Designing a minibinder for a PaaR repeat-containing protein

The surface this binder covers is a patch of strands and loops crowded with prolines. It offers mostly small nonpolar side chains to rest against and backbone groups for hydrogen bonds. It belongs to a PaaR repeat-containing protein from Actinomycetes.

Target sequence: MPNAAREGDPVTGTDTHLVLVPGPGGPVPVPQPLPFAGTLVSGLSPDVLIDGRPAAVVGSGVVNSPGHLPVPPGTGFVNPPLNRGTVLSGSLTVLVNGAGLARLGDPVTTCCDVPGAPATITAGSPGVVAG

Starting minibinder, 94 residues: GFNYNNYYKGGNMTEAQRIEMLIYQLEEHLKKFSVMDEVPKPIAEASKENIRMYIEPLDKKVAKRLLKILDSDKDVREIFREILKIAKEELKKQ

The predicted pose of the binder on its target:
């Protein structure tokens, strides 16, 4: 059973964005994988605490920080990144305020331009687990 | 603060602009770390991967020096502070 997630637990993954790269015929869009990293900060339980921190649930939010920038030679984004993610799924059996409890390994949707593997919650409570 | 639109209008990026991007990223990472008791290992590794991407386009001699520090076996906060100091020194040379 995976460890339960709470406020402050890390979410990491890779966003692929289309960046504009200068070329002989002008800028061209090029896919650029960029690390997404943040901690769970919003949409948390107001009344269930795990290790003294609000429990995370399906729908809990994360902010990518620092926000994505194009890596040289990229000079801009085709679509400005939102720099946010949302827990996509969690426990089907342990509900917190009607939403599935989020856990280590649960998927987080992010702001990528090119579909790929979702980000995941990459650490959780050392002592509390849920199936 | 950093205005990404000002750096990306219609031209080739200068070495100074690349260094400024690295400095911005380092300062934002260190700001994020400052509210943590310890930086979680997945965050530290993702942050190093991010910083590597801003080091690699720099002048080869500067990049080699900074990558050696990035890959050292130290706390990520100390690594980033050391790289930030050097990046600021390199910016002054531009």
């Amino acid at each position: 059973m995976p460890n339960a997630a709470r406020e402050g637990d890390p979410v990491t993954g890779t966003d692929t964005h289309l960046v504009l790269v200068p070329g002989p015929g002008g800028p061209v869009p090029v896919p650029q994988p960029l690390p997404f990293a943040g901690t769970l900060v919003s949409g948390l339980s107001p009344d269930v605490l795990i290790d003294g921190r609000p429990a995370a649930v399906v729908g809990s939010g994360v902010v990518n920080s620092p926000g994505h920038l194009p890596v040289p030679p990229g000079t801009g984004f085709v679509n400005p990144p939102l720099n946010r993610g949302t827990v996509l799924s969690g426990s089907l059996t342990v509900l917190v305020n009607g939403a599935g409890l989020a856990r280590l390994g649960d998927p987080v949707t992010t702001c990528c331009d090119v579909p790929g593997a979702p980000a995941t919650i990459t650490a959780g409570s050392p002592g509390v687990v849920a199936g | 603060g950093f205005n990404y639109n000002n750096y990306y209008k219609g031209g080739n990026m200068t070495e100074a602009q690349r260094i400024e991007m690295l400095i911005y990223q380092l300062e934002e990472h260190l700001k994020k770390f400052s509210v943590m008791d310890e930086v979680p290992k997945p965050i530290a590794e993702a942050s190093k991967e991010n910083i590597r991407m801003y080091i690699e386009p720099l002048d080869k001699k500067v990049a080699k020096r900074l990558l050696k520090i990035l890959d050292s076996d130290k706390d990520v906060r100390e690594i980033f502070r050391e790289i930030l100091k050097i990046a600021k020194e390199e910016l002054k040379k531009q």

At the start, the binder's first helix lies by target Leu69 and Pro70, its second passes target Ser65 and Pro66, and its third runs from target Pro10 across Pro35 to Pro72. All structures and binding changes here come from computer prediction and scoring of the interface, not from experiments.

1. Q: In helix 3, binder Ile43 rests on target Pro10, Ala37 and Gly38, while binder Tyr54 touches target Leu69 and Val71 and hydrogen bonds to the Leu69 backbone. What does I43Y+Y54M do? A: Computed binding goes down sharply, and the binder cannot be placed reliably. Tyrosine may be too bulky at 43, and methionine lacks the hydroxyl at 54, but either mutation could be responsible.

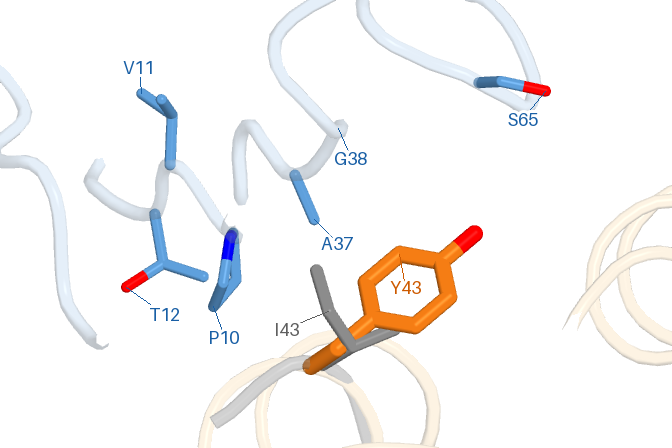
I43Y overlaid on the earlier pose near target Pro10, Ala37 and Gly38, with the old side chain gray, the new one orange and target residues blue. Each close-up shows one of several predicted models, with close polar atoms joined by dashes; the text follows the consensus of the predictions, so the two can differ.

2. Q: Binder Pro42, early in helix 3, sits against target Pro10 and Thr122. How does P42Y fare? A: It is far inferior by the score, with no dependable placement. Proline's compact ring may fit this spot, or shape the start of the helix, in a way tyrosine cannot.

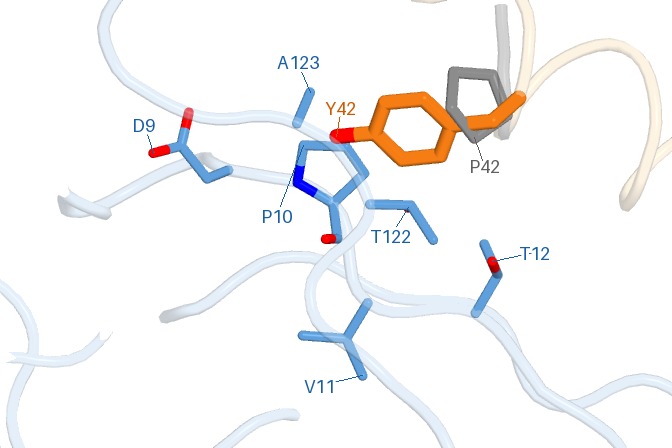
P42Y overlaid on the earlier pose, beside target Pro10, Thr12 and Thr122.

3. Q: Binder Met53 in helix 3 lies across target Leu34, Pro35 and Val71. What follows from M53V? A: Computed binding goes down, and the binder's position becomes uncertain. Valine is shorter and branches next to the backbone, so it probably reaches less far and suits the helix less well.

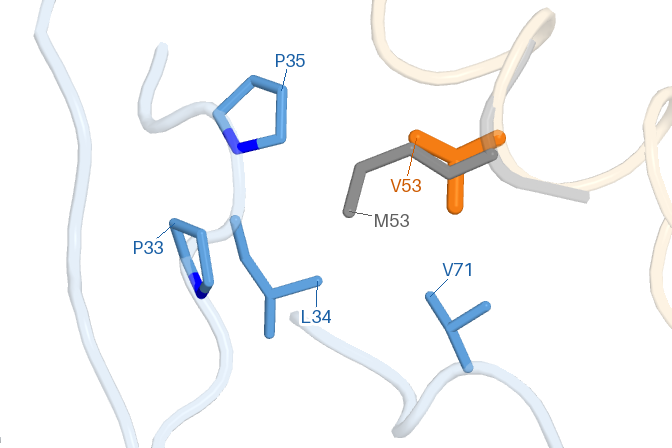
M53V with target Leu34, Pro35 and Val71.

4. Q: Met13, in a binder loop, touches target Pro72. What is the effect of M13R? A: Computed binding falls steeply, and no convincing complex emerges. A charged group is plausibly a poor substitute for methionine's nonpolar contact with a proline ring.

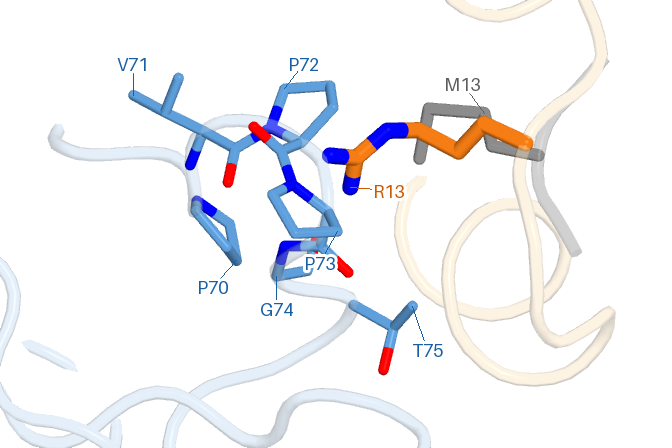
M13R overlaid on the earlier pose, near target Pro72 and Thr75.

5. Q: Suppose binder Pro42, against target Pro10 and Thr122, becomes small and polar. Where does P42S stand? A: Far below the starting design by the score, without a reliable pose. Since both serine and tyrosine do badly, excess bulk cannot be the whole explanation, and proline's ring or rigidity likely matters.

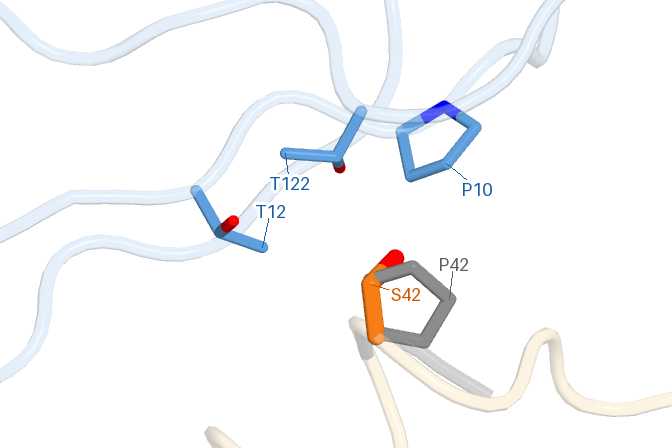
P42S overlaid on the earlier pose, with target Pro10, Thr12 and Thr122.

6. Q: Binder Tyr8 in helix 1 touches target Pro70 and Thr75 and hydrogen bonds to the Pro70 backbone; binder Glu28 in helix 2 meets target Pro66. What about Y8F+E28V? A: Computed binding drops a long way, leaving the arrangement unresolved. Losing the hydroxyl could cost a hydrogen bond, and valine could unsettle helix 2, but their shares cannot be separated.

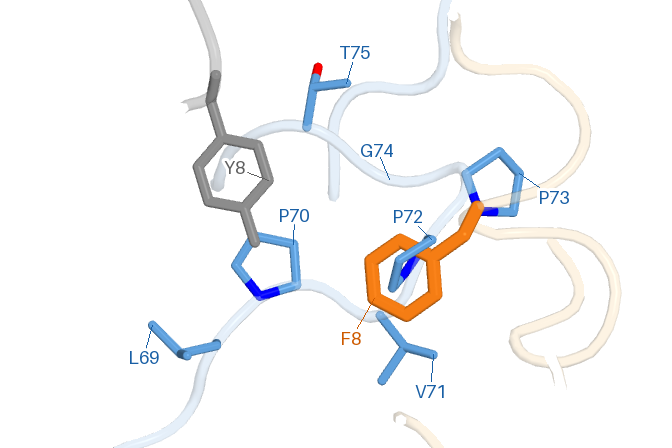
Y8F overlaid on the earlier pose, near target Pro70 and Thr75.

7. Q: Binder His29 in helix 2 leans on target Pro66, and binder Glu49 in helix 3 on target Pro35. How does H29I+E49R compare? A: The design is much inferior by the score and has no trustworthy pose. Either the branched residue at 29 or the charge reversal at 49 might be at fault.

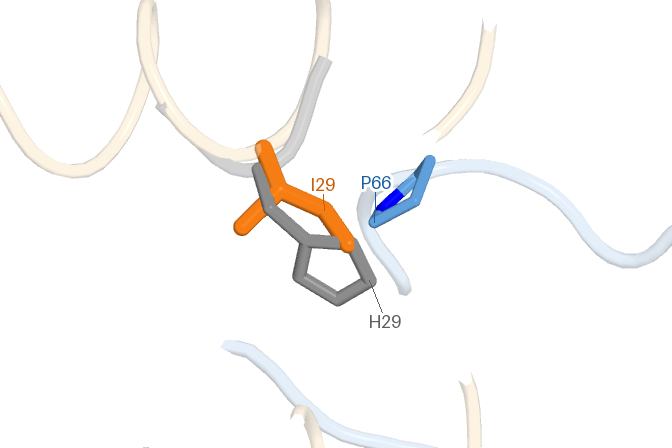
H29I overlaid on the earlier pose, beside target Pro66.

8. Q: In helix 3, binder Asn50 only grazes target Pro35, while binder Met53 covers target Leu34, Pro35 and Val71. What comes of N50F+M53Y? A: Computed binding is about unchanged, and the start remains the best design so far. The binder adopts a different pose, with its Phe50 on target Pro115 and Gly116 and its Tyr53 making no lasting contact. The tie therefore does not show that these rings fit the original site.

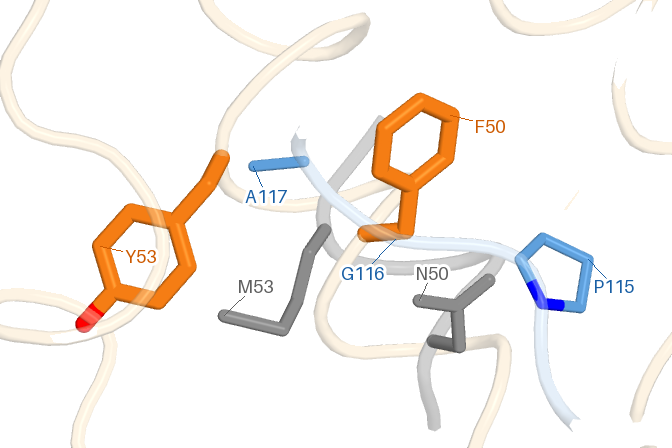
N50F+M53Y with target Pro115, Gly116 and Ala117, the old binder overlaid on the variant's pose.

9. Q: Binder Lys32 in helix 2 touches target Ser65 and hydrogen bonds to its backbone. What does K32H do? A: Computed binding goes up, and this becomes the best design so far, so K32H is carried forward. His32 still touches target Ser65 but without the hydrogen bond. The contacts do not explain the gain, though a compact ring may be easier to hold in place than a flexible lysine.

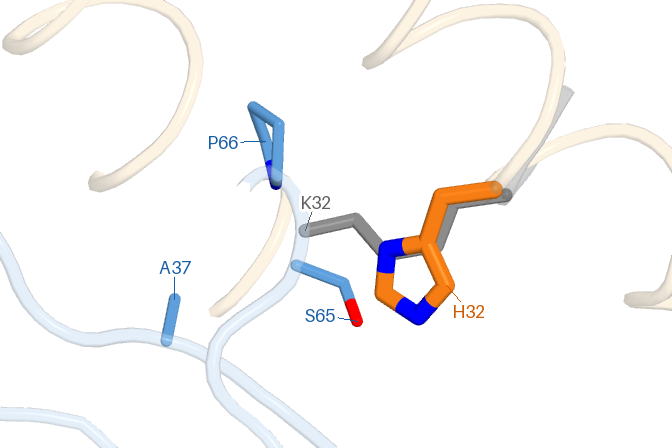
K32H with target Ala37, Ser65 and Pro66.

10. Q: In helix 3, binder Tyr54 now touches target Val71 and Pro72 and hydrogen bonds to the target Leu69 backbone, while binder Pro57 has no consistent contact. How does Y54Q+P57T fare? A: It is superior by the score, and both mutations join K32H in the best design so far. Gln54 hydrogen bonds to the backbone of target Pro70, and Thr57 rests on target Pro72. An amide suits exposed backbone, and removing a proline may relax the helix, but the credit belongs to the pair.

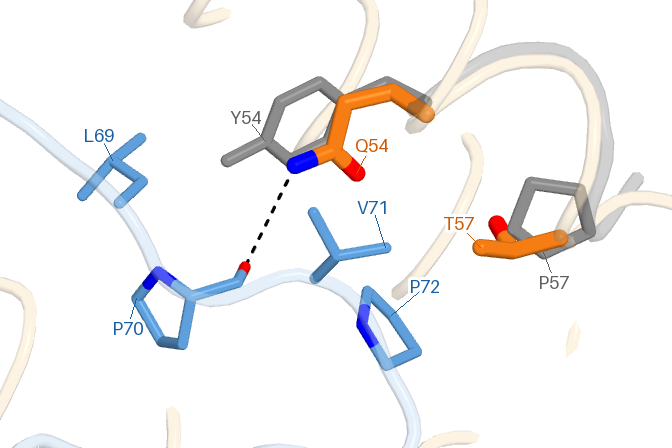
Y54Q+P57T with target Leu69, Pro70, Val71 and Pro72.

11. Q: Binder Arg18 in helix 2 contacts target Pro72, and binder Pro42 meets target Pro10 and Thr122. What follows from R18K+P42R? A: Computed binding goes down heavily, with no clear placement. Given the single mutations at 42, losing the proline is the likelier cause, although the shorter lysine may contribute.

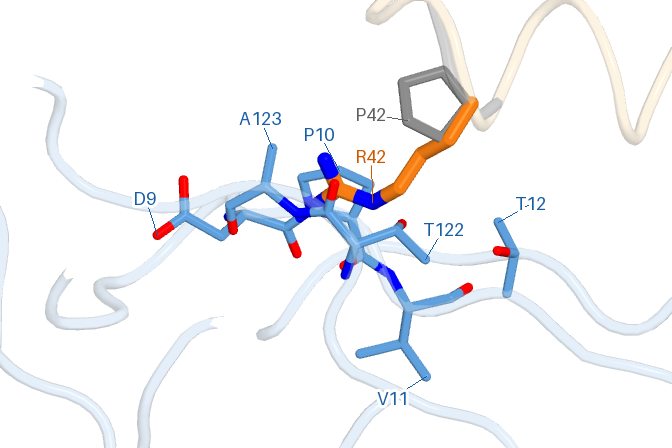
P42R overlaid on the earlier pose, near target Asp9, Pro10 and Thr122.

12. Q: In helix 3, binder Glu49 rests on target Pro35, which binder Asn50 just brushes. What is the effect of E49L+N50W? A: The design is far inferior by the score, and its pose is uncertain. Tryptophan may need more room than position 50 offers, though this design alone cannot distinguish the two mutations.

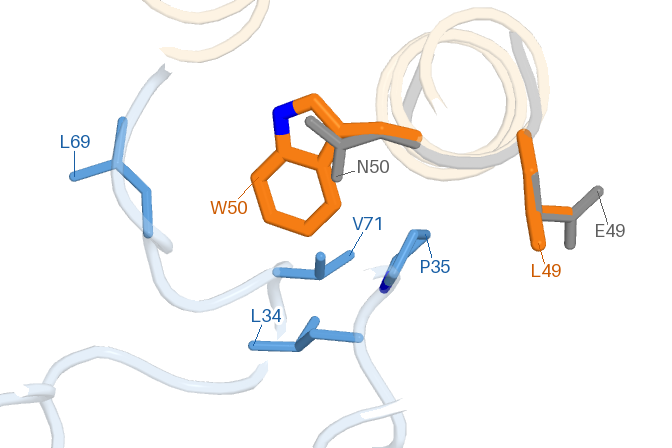
E49L+N50W with target Leu34, Pro35, Leu69 and Val71.

13. Q: Binder His29 in helix 2 lies against target Pro66. Where does H29L stand? A: About level with the best design so far, and it is not kept. Leu29 also meets target Pro66, suggesting that this contact does not need histidine's polar ring. Elsewhere, binder Gln25 and Asn50 gain contacts with target Pro66 and Pro35 respectively, while binder Met13 and Met21 leave target Pro72.

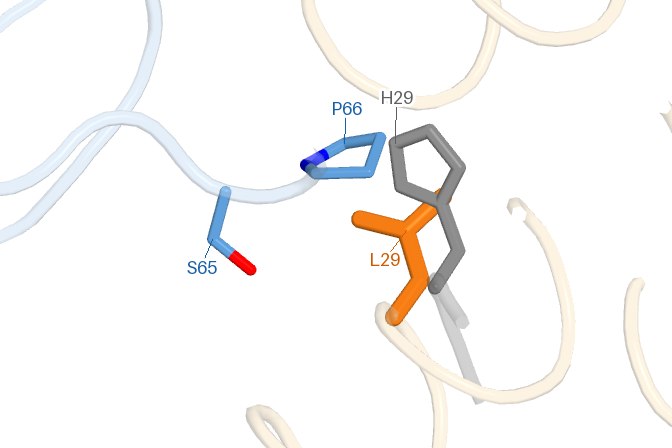
H29L with target Ser65 and Pro66.

14. Q: Binder Glu49 in helix 3 touches target Pro35. What does E49L do alone? A: Computed binding holds roughly steady, so glutamate stays. Leu49 makes the same contact, which probably depends on side-chain carbons more than charge. This points to N50W, alone or in combination with the leucine, as the trouble in design 12.

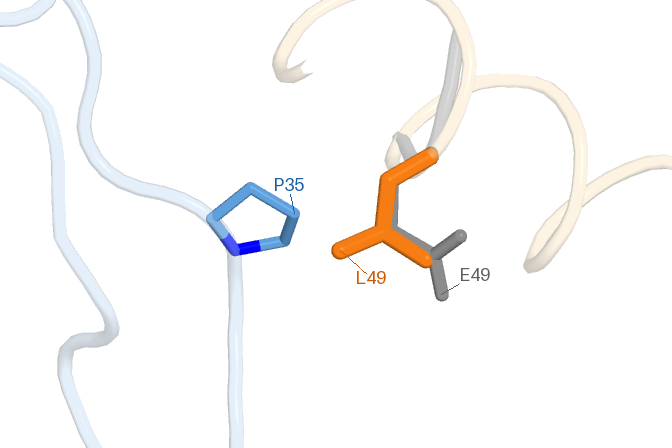
E49L beside target Pro35.

15. Q: In helix 2, binder Arg18 meets target Pro72 and binder Glu28 meets target Pro66. How does R18F+E28M compare? A: Computed binding goes down sharply. Both new side chains keep those partners, while binder Ile43 gains target Thr39 and binder Met21 loses target Pro72. These modest shifts do not explain so large a fall, but nonpolar replacements beside prolines are evidently no guarantee of a gain.

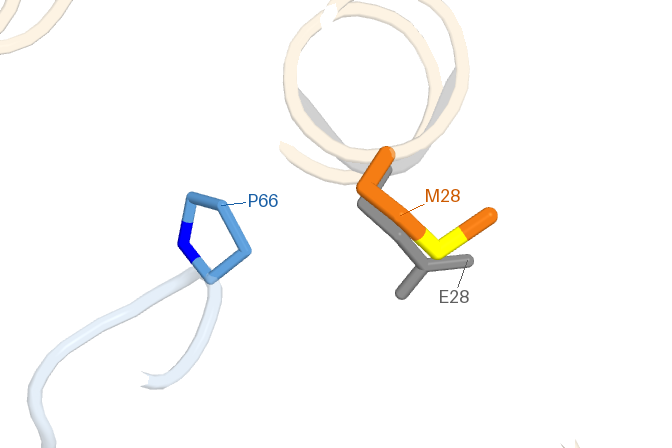
E28M beside target Pro66.

16. Q: In helix 3, binder Pro42 sits on target Pro10 and Thr122, and binder Asn50 skims target Pro35. What comes of P42Q+N50D? A: By the score it is much inferior, with no settled pose. Loss of the proline could again be enough, so the effect of a negative charge at 50 remains unknown.

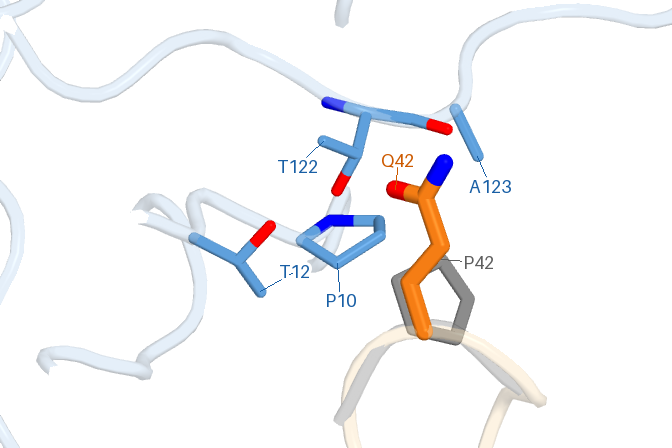
P42Q overlaid on the earlier pose, with target Pro10, Thr12 and Thr122.

17. Q: Also in helix 3, binder Ala46 lightly touches target Thr12, Pro35 and Ala37, and binder Asn50 grazes target Pro35. What about A46G+N50F? A: Computed binding drops steeply, and the complex cannot be modelled with confidence. Glycine may loosen the helix, and phenylalanine may crowd this face, which would fit the altered pose of design 8. Neither mutation is tested alone.

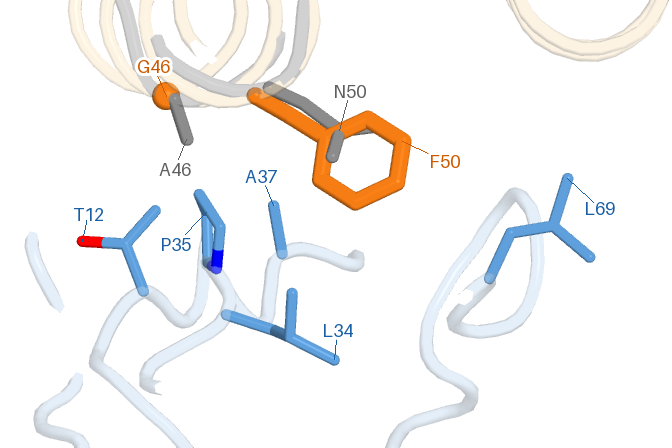
A46G+N50F overlaid on the earlier pose, near target Thr12, Pro35 and Ala37.

18. Q: Binder His32 in helix 2 now contacts target Ser65 and Pro66, and binder Met53 in helix 3 spans target Pro35 and Val71. How does H32A+M53L fare? A: Computed binding is much the same, and the pair is not adopted. Ala32 scarcely reaches target Ser65 and Pro66, Leu53 keeps only target Val71, and binder Asn50 settles onto target Pro35. That added contact may offset the losses.

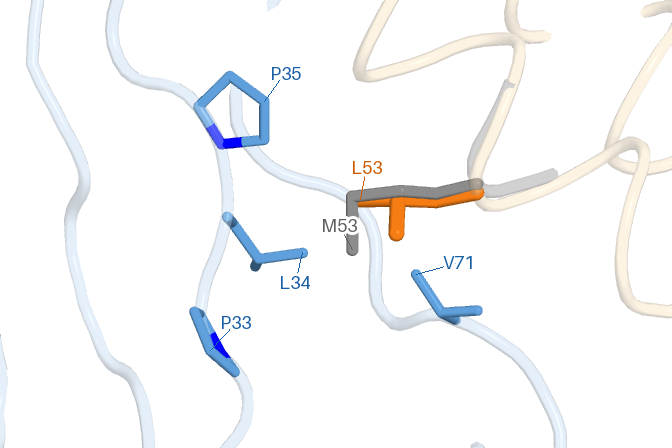
M53L with target Leu34, Pro35 and Val71.

The best design overall is design 10, carrying K32H+Y54Q+P57T. It is far superior to the start by the score, and its interface is predicted with confidence.

Final sequence: GFNYNNYYKGGNMTEAQRIEMLIYQLEEHLKHFSVMDEVPKPIAEASKENIRMQIETLDKKVAKRLLKILDSDKDVREIFREILKIAKEELKKQ

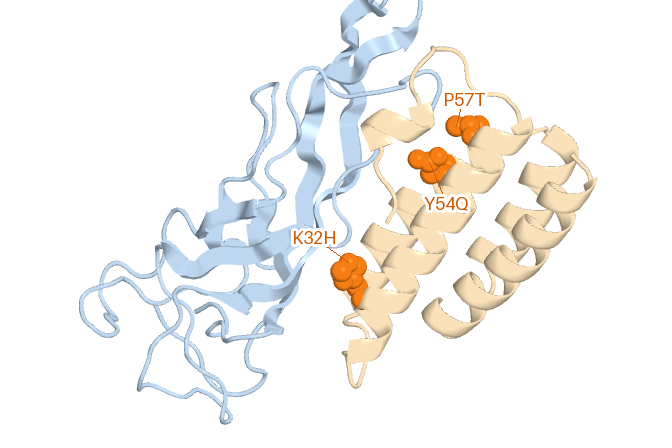
The whole final complex, with the target pale blue, the binder pale orange and the side chains changed by K32H+Y54Q+P57T as orange spheres.

What does this target want from a binder? The predictions favor side chains fitted closely against its prolines. At one end, binder Pro40, Pro42 and Ile43 gather around target Pro10. Proline at 42 is the clearest preference, since every design that replaces it does far worse. At the other end, binder Met13, Arg18, Met21 and Thr57 surround target Pro72, with methionine strongly favored over arginine at 13. Nearby, binder Tyr4 and Gln54 hydrogen bond to the target backbone, and glutamine at 54 with threonine at 57 is favored as a pair.

The middle appears more tolerant. Facing target Ser65 and Pro66, binder position 29 accepts histidine or leucine. Position 32 favors histidine over lysine, although alanine ties with histidine when paired with M53L, so the ring may be dispensable. Over target Pro35 and Val71, binder position 49 takes glutamate or leucine, and 53 seems to suit a nonpolar side chain longer than valine.

The predictions argue against large aromatic rings at binder position 50, which come with either a steep loss or a different pose, and against the combinations I43Y+Y54M, Y8F+E28V, H29I+E49R and R18F+E28M. On this largely nonpolar surface, they appear to favor shape and well-placed polar groups over simply adding hydrophobic bulk.